Interviewer: The target is the Dictyostelium translation elongation factor EF1B beta/delta subunit guanine nucleotide exchange domain-containing protein.

Target sequence: MTGKISIVFRVSPLDEETDIKEVESKVRSITKEGLLWGDSKIEPVFGDIKLLKILAVIDSSVSVEDIEQEISDFDDLVQSVTCENMSLI

Starting nanobody binder, numbered sequentially: QVQLVESGGGLVRTGGSLRLSCAASGSISSSAFIKWYRQAPGLQREWIATILHEEYKSYASSVEGRFTGSRENEETVYLYLNNLEPEDTAVYYCEVWDPFDDTSYWGQGTQVTVSS

A model of the two together, with the target as the first chain:
Amino acid sequence: MTGKISIVFRVSPLDEETDIKEVESKVRSITKEGLLWGDSKIEPVFGDIKLLKILAVIDSSVSVEDIEQEISDFDDLVQSVTCENMSLI
Amino acid sequence: QVQLVESGGGLVRTGGSLRLSCAASGSISSSAFIKWYRQAPGLQREWIATILHEEYKSYASSVEGRFTGSRENEETVYLYLNNLEPEDTAVYYCEVWDPFDDTSYWGQGTQVTVSS
């Protein structure tokens, strides 16, 4: 498979005290061969809580699950992560 | 709402070149993917290219090396068609796909006819 995959990661901050821009900075610090981060959006959910949605373009050989785990491992910043709108591009 | 208009099609001899344009009525998000398709009479619509920006371009094997896409600016995308053959005769379509909300916009198509 020679194509690339588009993914939007939906990242929930640990709590409402968590700076969502700090979350984005940590997510963008993840580097892997074949992974490139794209644009992001910050969306209000409830009260002062905001979510991060961030675009990634990855080679089909890159493990999505590994990236999710690395995001989840930011235990002081991230409550959860899910994938949205995965598409071959 | 963004509207897309393809243009630049026409009649060309085998071996010739054309530049197709996909022009948007508004700004195309930097996050959006621009996809090109073509449809020959009696056949299914075929994906041929995807462009995000100058560093992210992907092509179908049938056109790789002959066709090149580029994102000119926020409103215009080009598809350069080189070394055209009669089998490239089709209506060419552009699509803009926003991965954040999974929405697509399509143009009406532009006809490319390659004569032998």

Designer: Every structure and effect here comes from comparing computed models, not from measurement.

Interviewer: The first trial mutates the binder with p.Phe33Asn and p.Asp102Asn. In CDR1, Phe33 packs against target Ser6, Leu55, Val57 and Ile89; in CDR3, Asp102 meets target Asn85. What happens to predicted binding strength?

Designer: It decreases. Asn102 still meets Asn85, but Asn33 reaches only Ile89. A small amide probably covers that largely hydrophobic patch poorly.

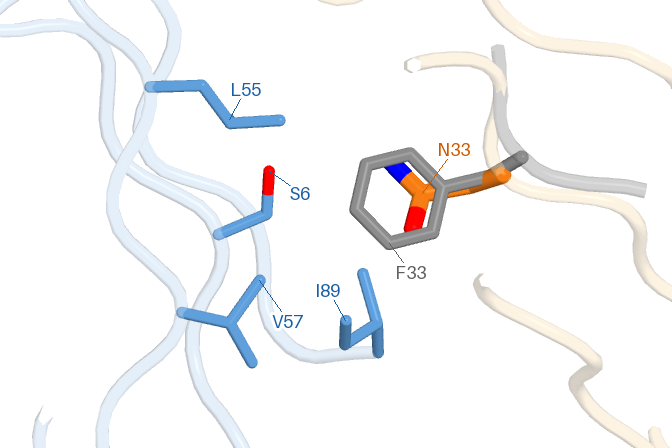
p.Phe33Asn beside target Ser6, Leu55, Val57 and Ile89, with the old side chain gray, the new orange and target residues blue. These views use one predicted model apiece and draw its polar contacts as dashes; only those that persist from model to model count as bonds in the text.

Interviewer: Next come p.Ser30Glu, p.Asp98Gly and p.Phe100Ile. Ser30 hydrogen-bonds to target Asp39, Asp98 grazes target Lys41, and Phe100 nestles among target Val8, Asp39, Ser40, Lys41, Lys53, Ile54 and Leu55. How does recognition change?

Designer: Predicted recognition suffers, and no reliable pose emerges. Charge repulsion near Asp39 or the missing ring could be responsible.

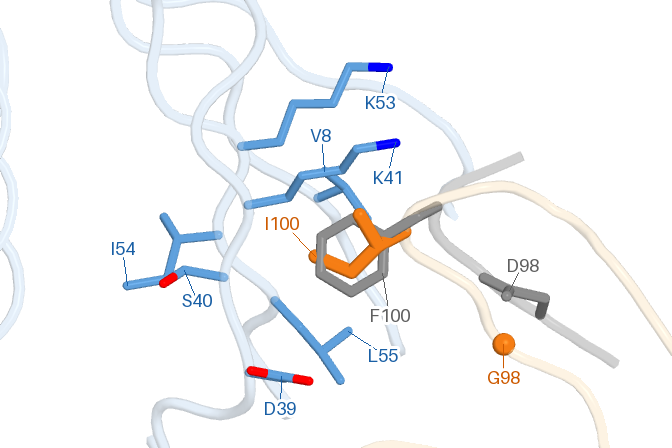
p.Phe100Ile and p.Asp98Gly with target Val8, Lys41, Lys53 and Leu55.

Interviewer: Trp97, in CDR3, rests against target Ser6 and Ser87. Would p.Trp97Glu be preferred?

Designer: No, the starting design is predicted to bind better. Glu97 makes no lasting contact, suggesting a flexible acid cannot replace the broad ring.

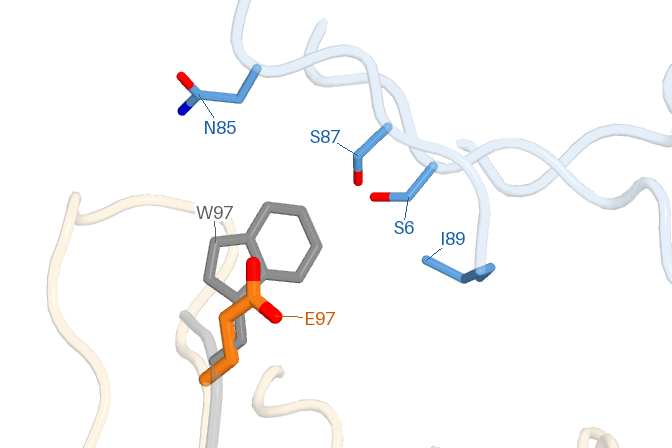
p.Trp97Glu with target Ser6 and Ser87.

Interviewer: Does p.Phe100Val alone, at the ring between target Val8, Lys41 and Leu55, enhance modelled binding?

Designer: No, it greatly reduces it, leaving the pose uncertain. Valine is hydrophobic too, but probably too short to span that site.

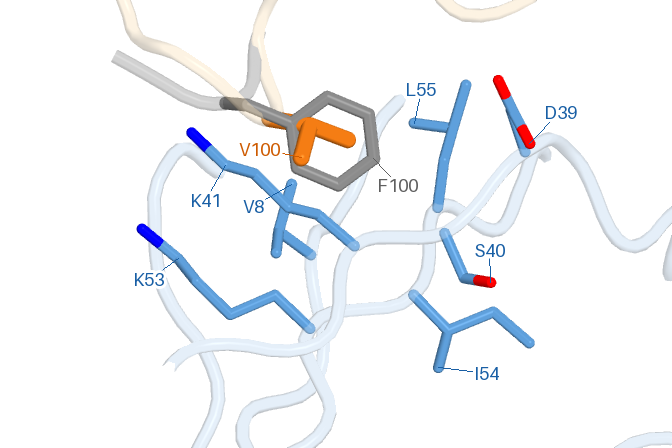
p.Phe100Val with target Val8, Lys41 and Leu55.

Interviewer: Evaluate p.Ser30Thr, p.Lys35Ser and p.Ser58Thr. Ser30 bonds to target Asp39, Lys35 skims target Ser87 and Leu88, and Ser58 brushes target Ile89.

Designer: A worse predicted binder. With no dependable pose, contacts cannot explain which mutation matters.

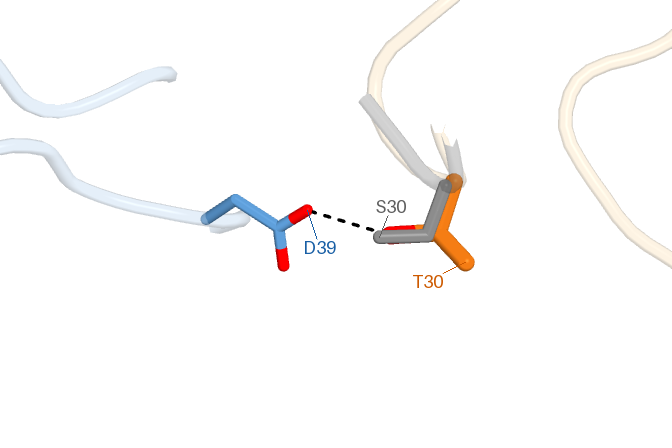
p.Ser30Thr with target Asp39.

Interviewer: What is the impact of p.Glu54Asp and p.Trp97Tyr? Glu54, in CDR2, has no steady contact, while Trp97 lies against target Ser6 and Ser87.

Designer: Predicted binding strength increases, making this the current lead. Asp54 stays clear, Tyr97 keeps Ser87, and binder Lys35 gains a hydrogen bond to the target's Leu88 backbone. The smaller ring may make room for it, though both mutations could contribute.

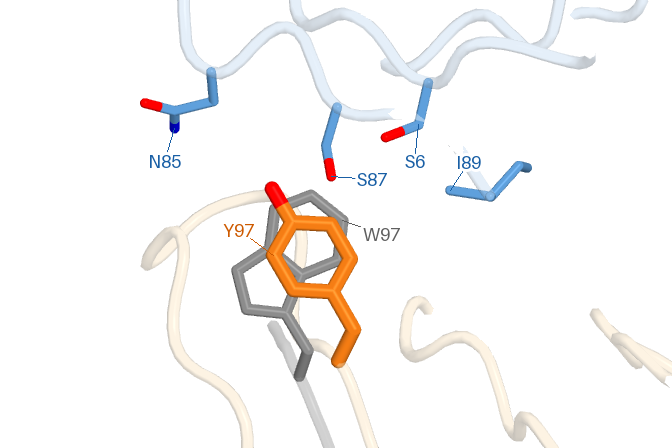
p.Trp97Tyr with target Ser6 and Ser87.

Interviewer: How do p.His53Ser and p.Tyr97Gln affect recognition? His53 has no stable contact, and Tyr97 leans on target Ser87.

Designer: Predicted recognition suffers badly. Ser53 stays clear; Gln97 hydrogen-bonds to Ser87, but binder Thr50 loses its bond to the target's Ile89 backbone. Polar bonding may be poor compensation for a ring.

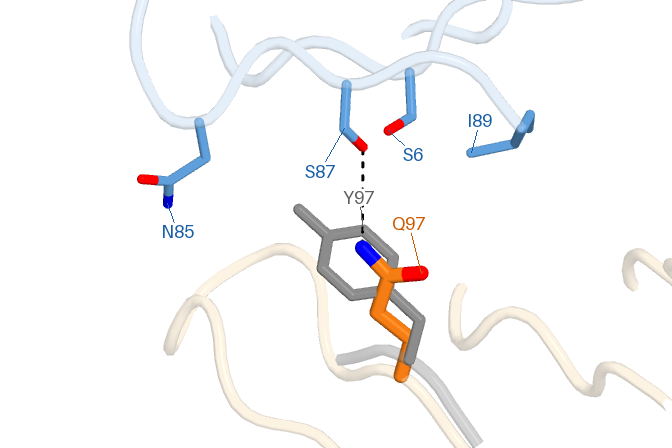
p.Tyr97Gln with target Ser87 and Ile89.

Interviewer: Would p.Phe33Trp with p.Tyr56Glu be preferred? Phe33 covers the target's Leu55 and Val57 patch, and Tyr56 touches target Lys4 and Ile89.

Designer: No, the current lead is predicted to bind far better. The variant cannot be placed confidently. Tryptophan may crowd the patch, or Tyr56's packing may be missed.

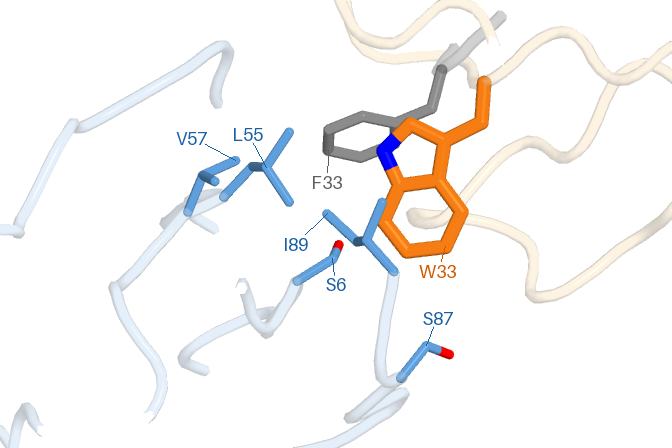
p.Phe33Trp with target Leu55, Val57 and Ile89.

Interviewer: Do p.Ala32Asp, p.Lys57Val and p.Ser58Glu enhance binding? None of these binder positions currently holds a steady contact.

Designer: Yes, in the prediction, and all carry forward. Asp32 and Val57 stay clear, while Glu58 packs against target Thr2 and Lys4, forming a salt bridge with the lysine. That charge pairing plausibly helps, but is not isolated.

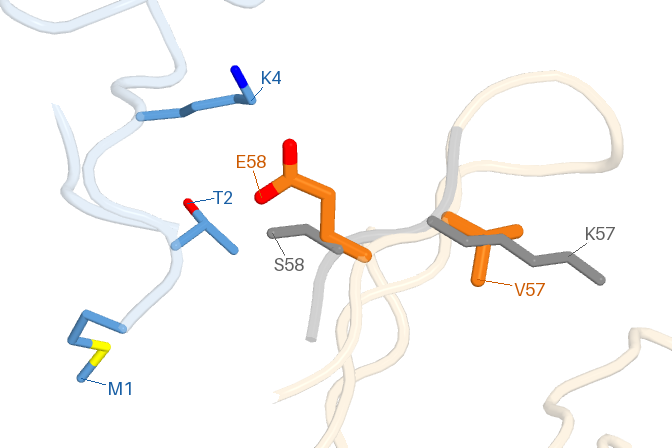
p.Ser58Glu and p.Lys57Val with target Met1, Thr2 and Lys4.

Interviewer: Evaluate p.Glu55Gly, at a CDR2 position with no persistent target contact.

Designer: A better predicted binder, and now the current lead. Gly55 makes no steady contact either, but binder Thr50 gains target Thr2, Leu52 replaces Tyr56 against target Lys4, and Ser31 bonds to target Asp39 through its side chain instead of its backbone. Glycine's flexibility may let the loop resettle.

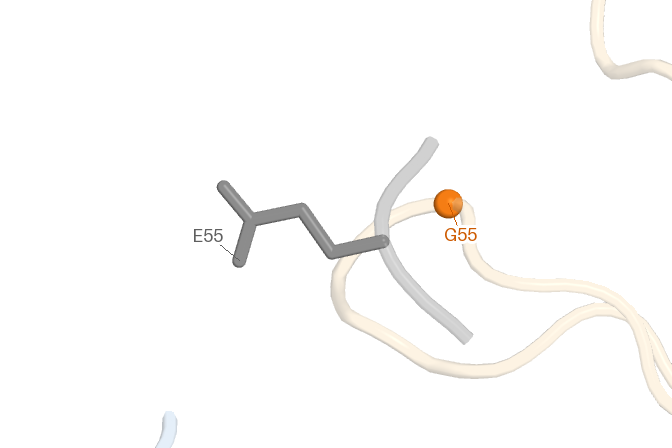
p.Glu55Gly, with the old binder laid onto the new pose and no target residue close enough to draw.

Interviewer: Tyr97 now bonds to the target's Asn85 backbone and rests on Ser87. What does p.Tyr97Glu do to predicted binding strength?

Designer: It decreases sharply, with no trustworthy pose. Again, an acid seems unable to replace the ring.

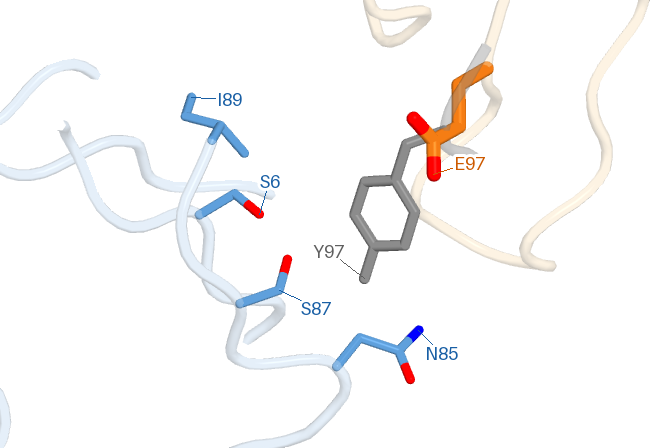
p.Tyr97Glu with target Asn85 and Ser87.

Interviewer: How does recognition respond to p.Thr50His, p.Phe100Met and p.Asp102Leu? Thr50 touches target Thr2 and bonds to the Ile89 backbone, Phe100 occupies the target's Val8 site, and Asp102 meets target Asn85.

Designer: Predicted recognition suffers heavily, and placement is unresolved. Flexible methionine may not substitute for a flat ring, though the other mutations also alter contact positions.

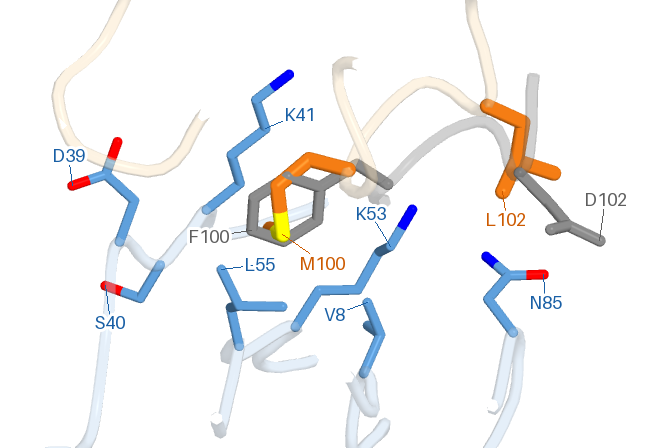
p.Phe100Met and p.Asp102Leu with target Val8, Leu55 and Asn85.

Interviewer: Would p.His53Phe with p.Asp101Glu be preferred? His53 now lies against target Leu36, Leu55 and Val57; Asp101 hardly reaches target Asn85.

Designer: Yes, it is predicted to bind better and becomes the current lead. Phe53 keeps those neighbours and adds target Trp37 and Gly38, while Glu101 remains marginal. The more hydrophobic ring is the likelier contributor.

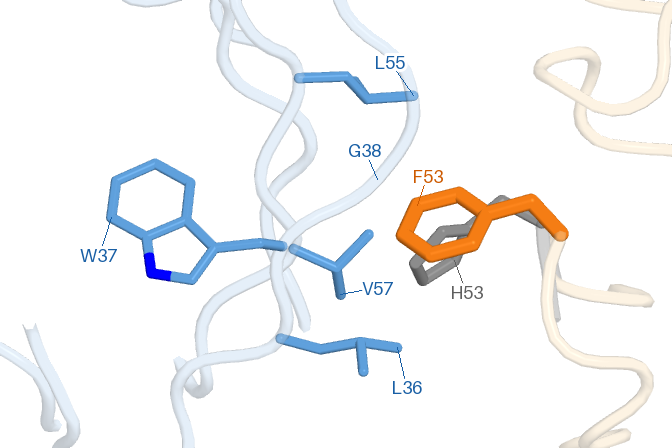
p.His53Phe with target Leu36, Trp37, Gly38, Leu55 and Val57.

Interviewer: Do p.Ser30Gly, p.Ser31Gly and p.Tyr97Arg enhance binding? Both serines hydrogen-bond to target Asp39, and Tyr97 contacts target Ser87.

Designer: No, predicted binding falls steeply. Arg97 bonds to target Ser6, Ser87 and the Asn85 backbone, but the glycines lose the Asp39 bonds, and binder Lys35 releases target Leu88. Those losses and the missing ring probably outweigh the gains.

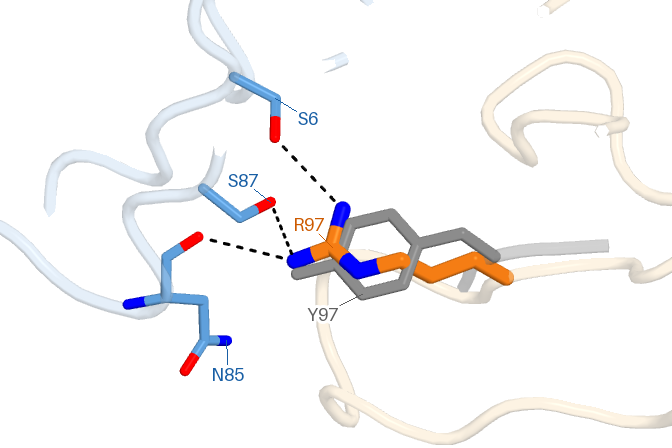
p.Tyr97Arg with target Ser6, Asn85 and Ser87.

Interviewer: Evaluate p.Ser31Ala, p.Phe33Trp and p.Phe100Ser. Ser31 bonds to target Asp39, and the phenylalanines flank target Leu55.

Designer: A far worse predicted binder, without a credible pose. Shrinking Phe100 is suspect, given the valine result, but the lost hydroxyl and bulkier tryptophan could also hurt.

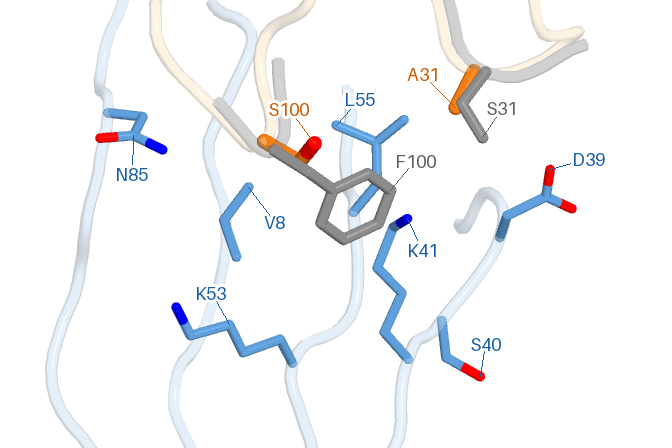
p.Phe100Ser and p.Ser31Ala, laid onto the earlier design's pose, with target Val8, Asp39 and Leu55.

Interviewer: What is the impact of p.Phe33Leu and p.Thr50Leu? Phe33 spans target Ser6, Leu55, Val57 and Ile89; Thr50 touches target Thr2 and Ile89, bonding to the latter's backbone.

Designer: Predicted binding strength decreases. Both leucines reach only Ile89, and binder Lys35 loses its hold on target Leu88 and Ile89. Hydrophobicity alone apparently cannot replace the ring's reach and threonine's hydroxyl.

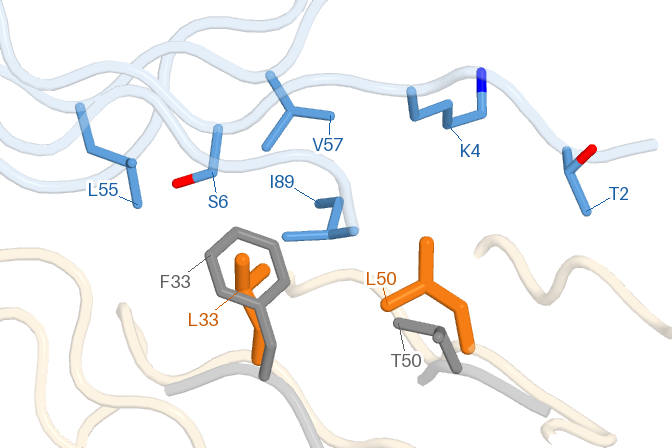
p.Phe33Leu and p.Thr50Leu with target Thr2, Leu55, Val57 and Ile89.

Interviewer: Tyr97 sits against target Ser87. How does restoring the original residue, p.Tyr97Trp, affect recognition?

Designer: Predicted recognition suffers. Trp97 regains target Ser6, but binder Lys35 loses its bond to the target's Leu88 backbone. This single mutation favors tyrosine, perhaps because it accommodates that bond.

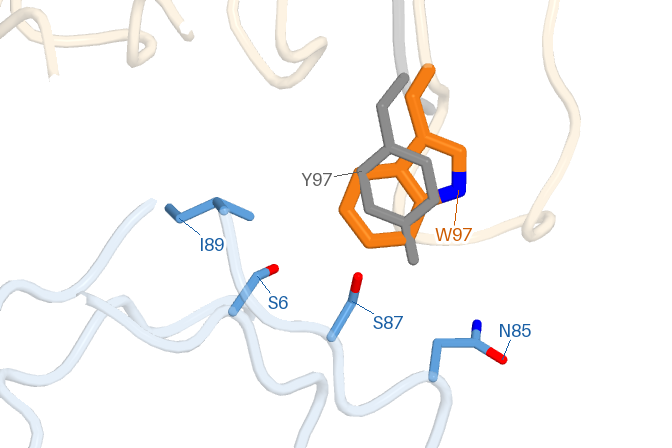
p.Tyr97Trp with target Ser6 and Ser87.

Interviewer: Would p.Phe33Thr, p.Thr50Asn and p.Asp54Phe be preferred? Phe33 and Thr50 converge on target Ile89, and Asp54 now touches target Leu36.

Designer: No, the current lead is predicted to bind far better. Thr33 and Asn50 only graze Ile89, Phe54 merely brushes target Trp37, and binder Lys35 again releases target Leu88. Looser packing throughout is the likely cause.

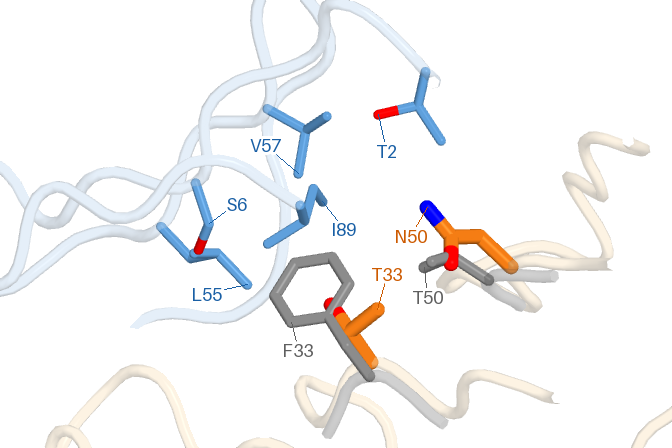
p.Phe33Thr and p.Thr50Asn with target Thr2, Leu55, Val57 and Ile89.

Interviewer: Which design is best overall?

Designer: The one carrying p.Ala32Asp, p.His53Phe, p.Glu54Asp, p.Glu55Gly, p.Lys57Val, p.Ser58Glu, p.Trp97Tyr and p.Asp101Glu. It has a confidently modelled interface and is predicted to bind far better than the start.

Its sequence: QVQLVESGGGLVRTGGSLRLSCAASGSISSSDFIKWYRQAPGLQREWIATILFDGYVEYASSVEGRFTGSRENEETVYLYLNNLEPEDTAVYYCEVYDPFEDTSYWGQGTQVTVSS

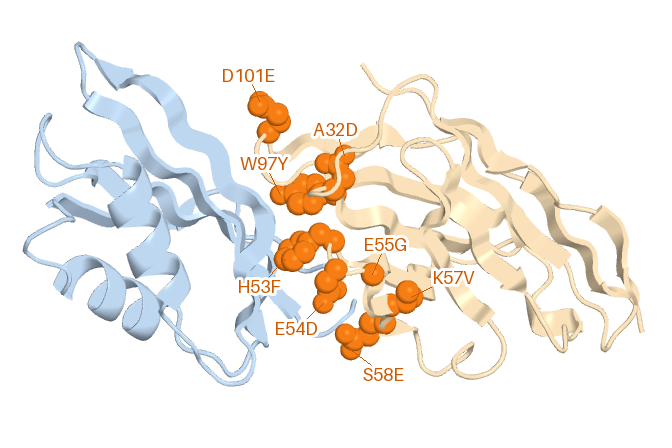
The final complex, target pale blue and binder pale orange, with side chains that differ from the start as orange spheres.

Interviewer: What does this target want from a binder?

Designer: The predictions favor aromatic rings against its strands: Phe100 beside target Val8 and Lys41, Phe33 over target Leu55 and Val57, and Phe53 toward target Leu36 and Trp37, with Tyr97 against the loop residue Ser87. Single mutations directly support Phe100, Tyr97 and a flexible Gly55; the rest is inferred from combinations.

Around the rings, they favor binder Ser30 and Ser31 bonding to target Asp39, Lys35 and Thr50 bonding to the target's C-terminal backbone, and the CDR3 backbone bonding to target Asn85. Binder Glu58 ends up against target Thr2, without its earlier salt bridge.

They disfavor shrinking Phe100, resizing Phe33, stripping those hydroxyls, or trading Tyr97's ring for a flexible polar chain, even one offering new hydrogen bonds.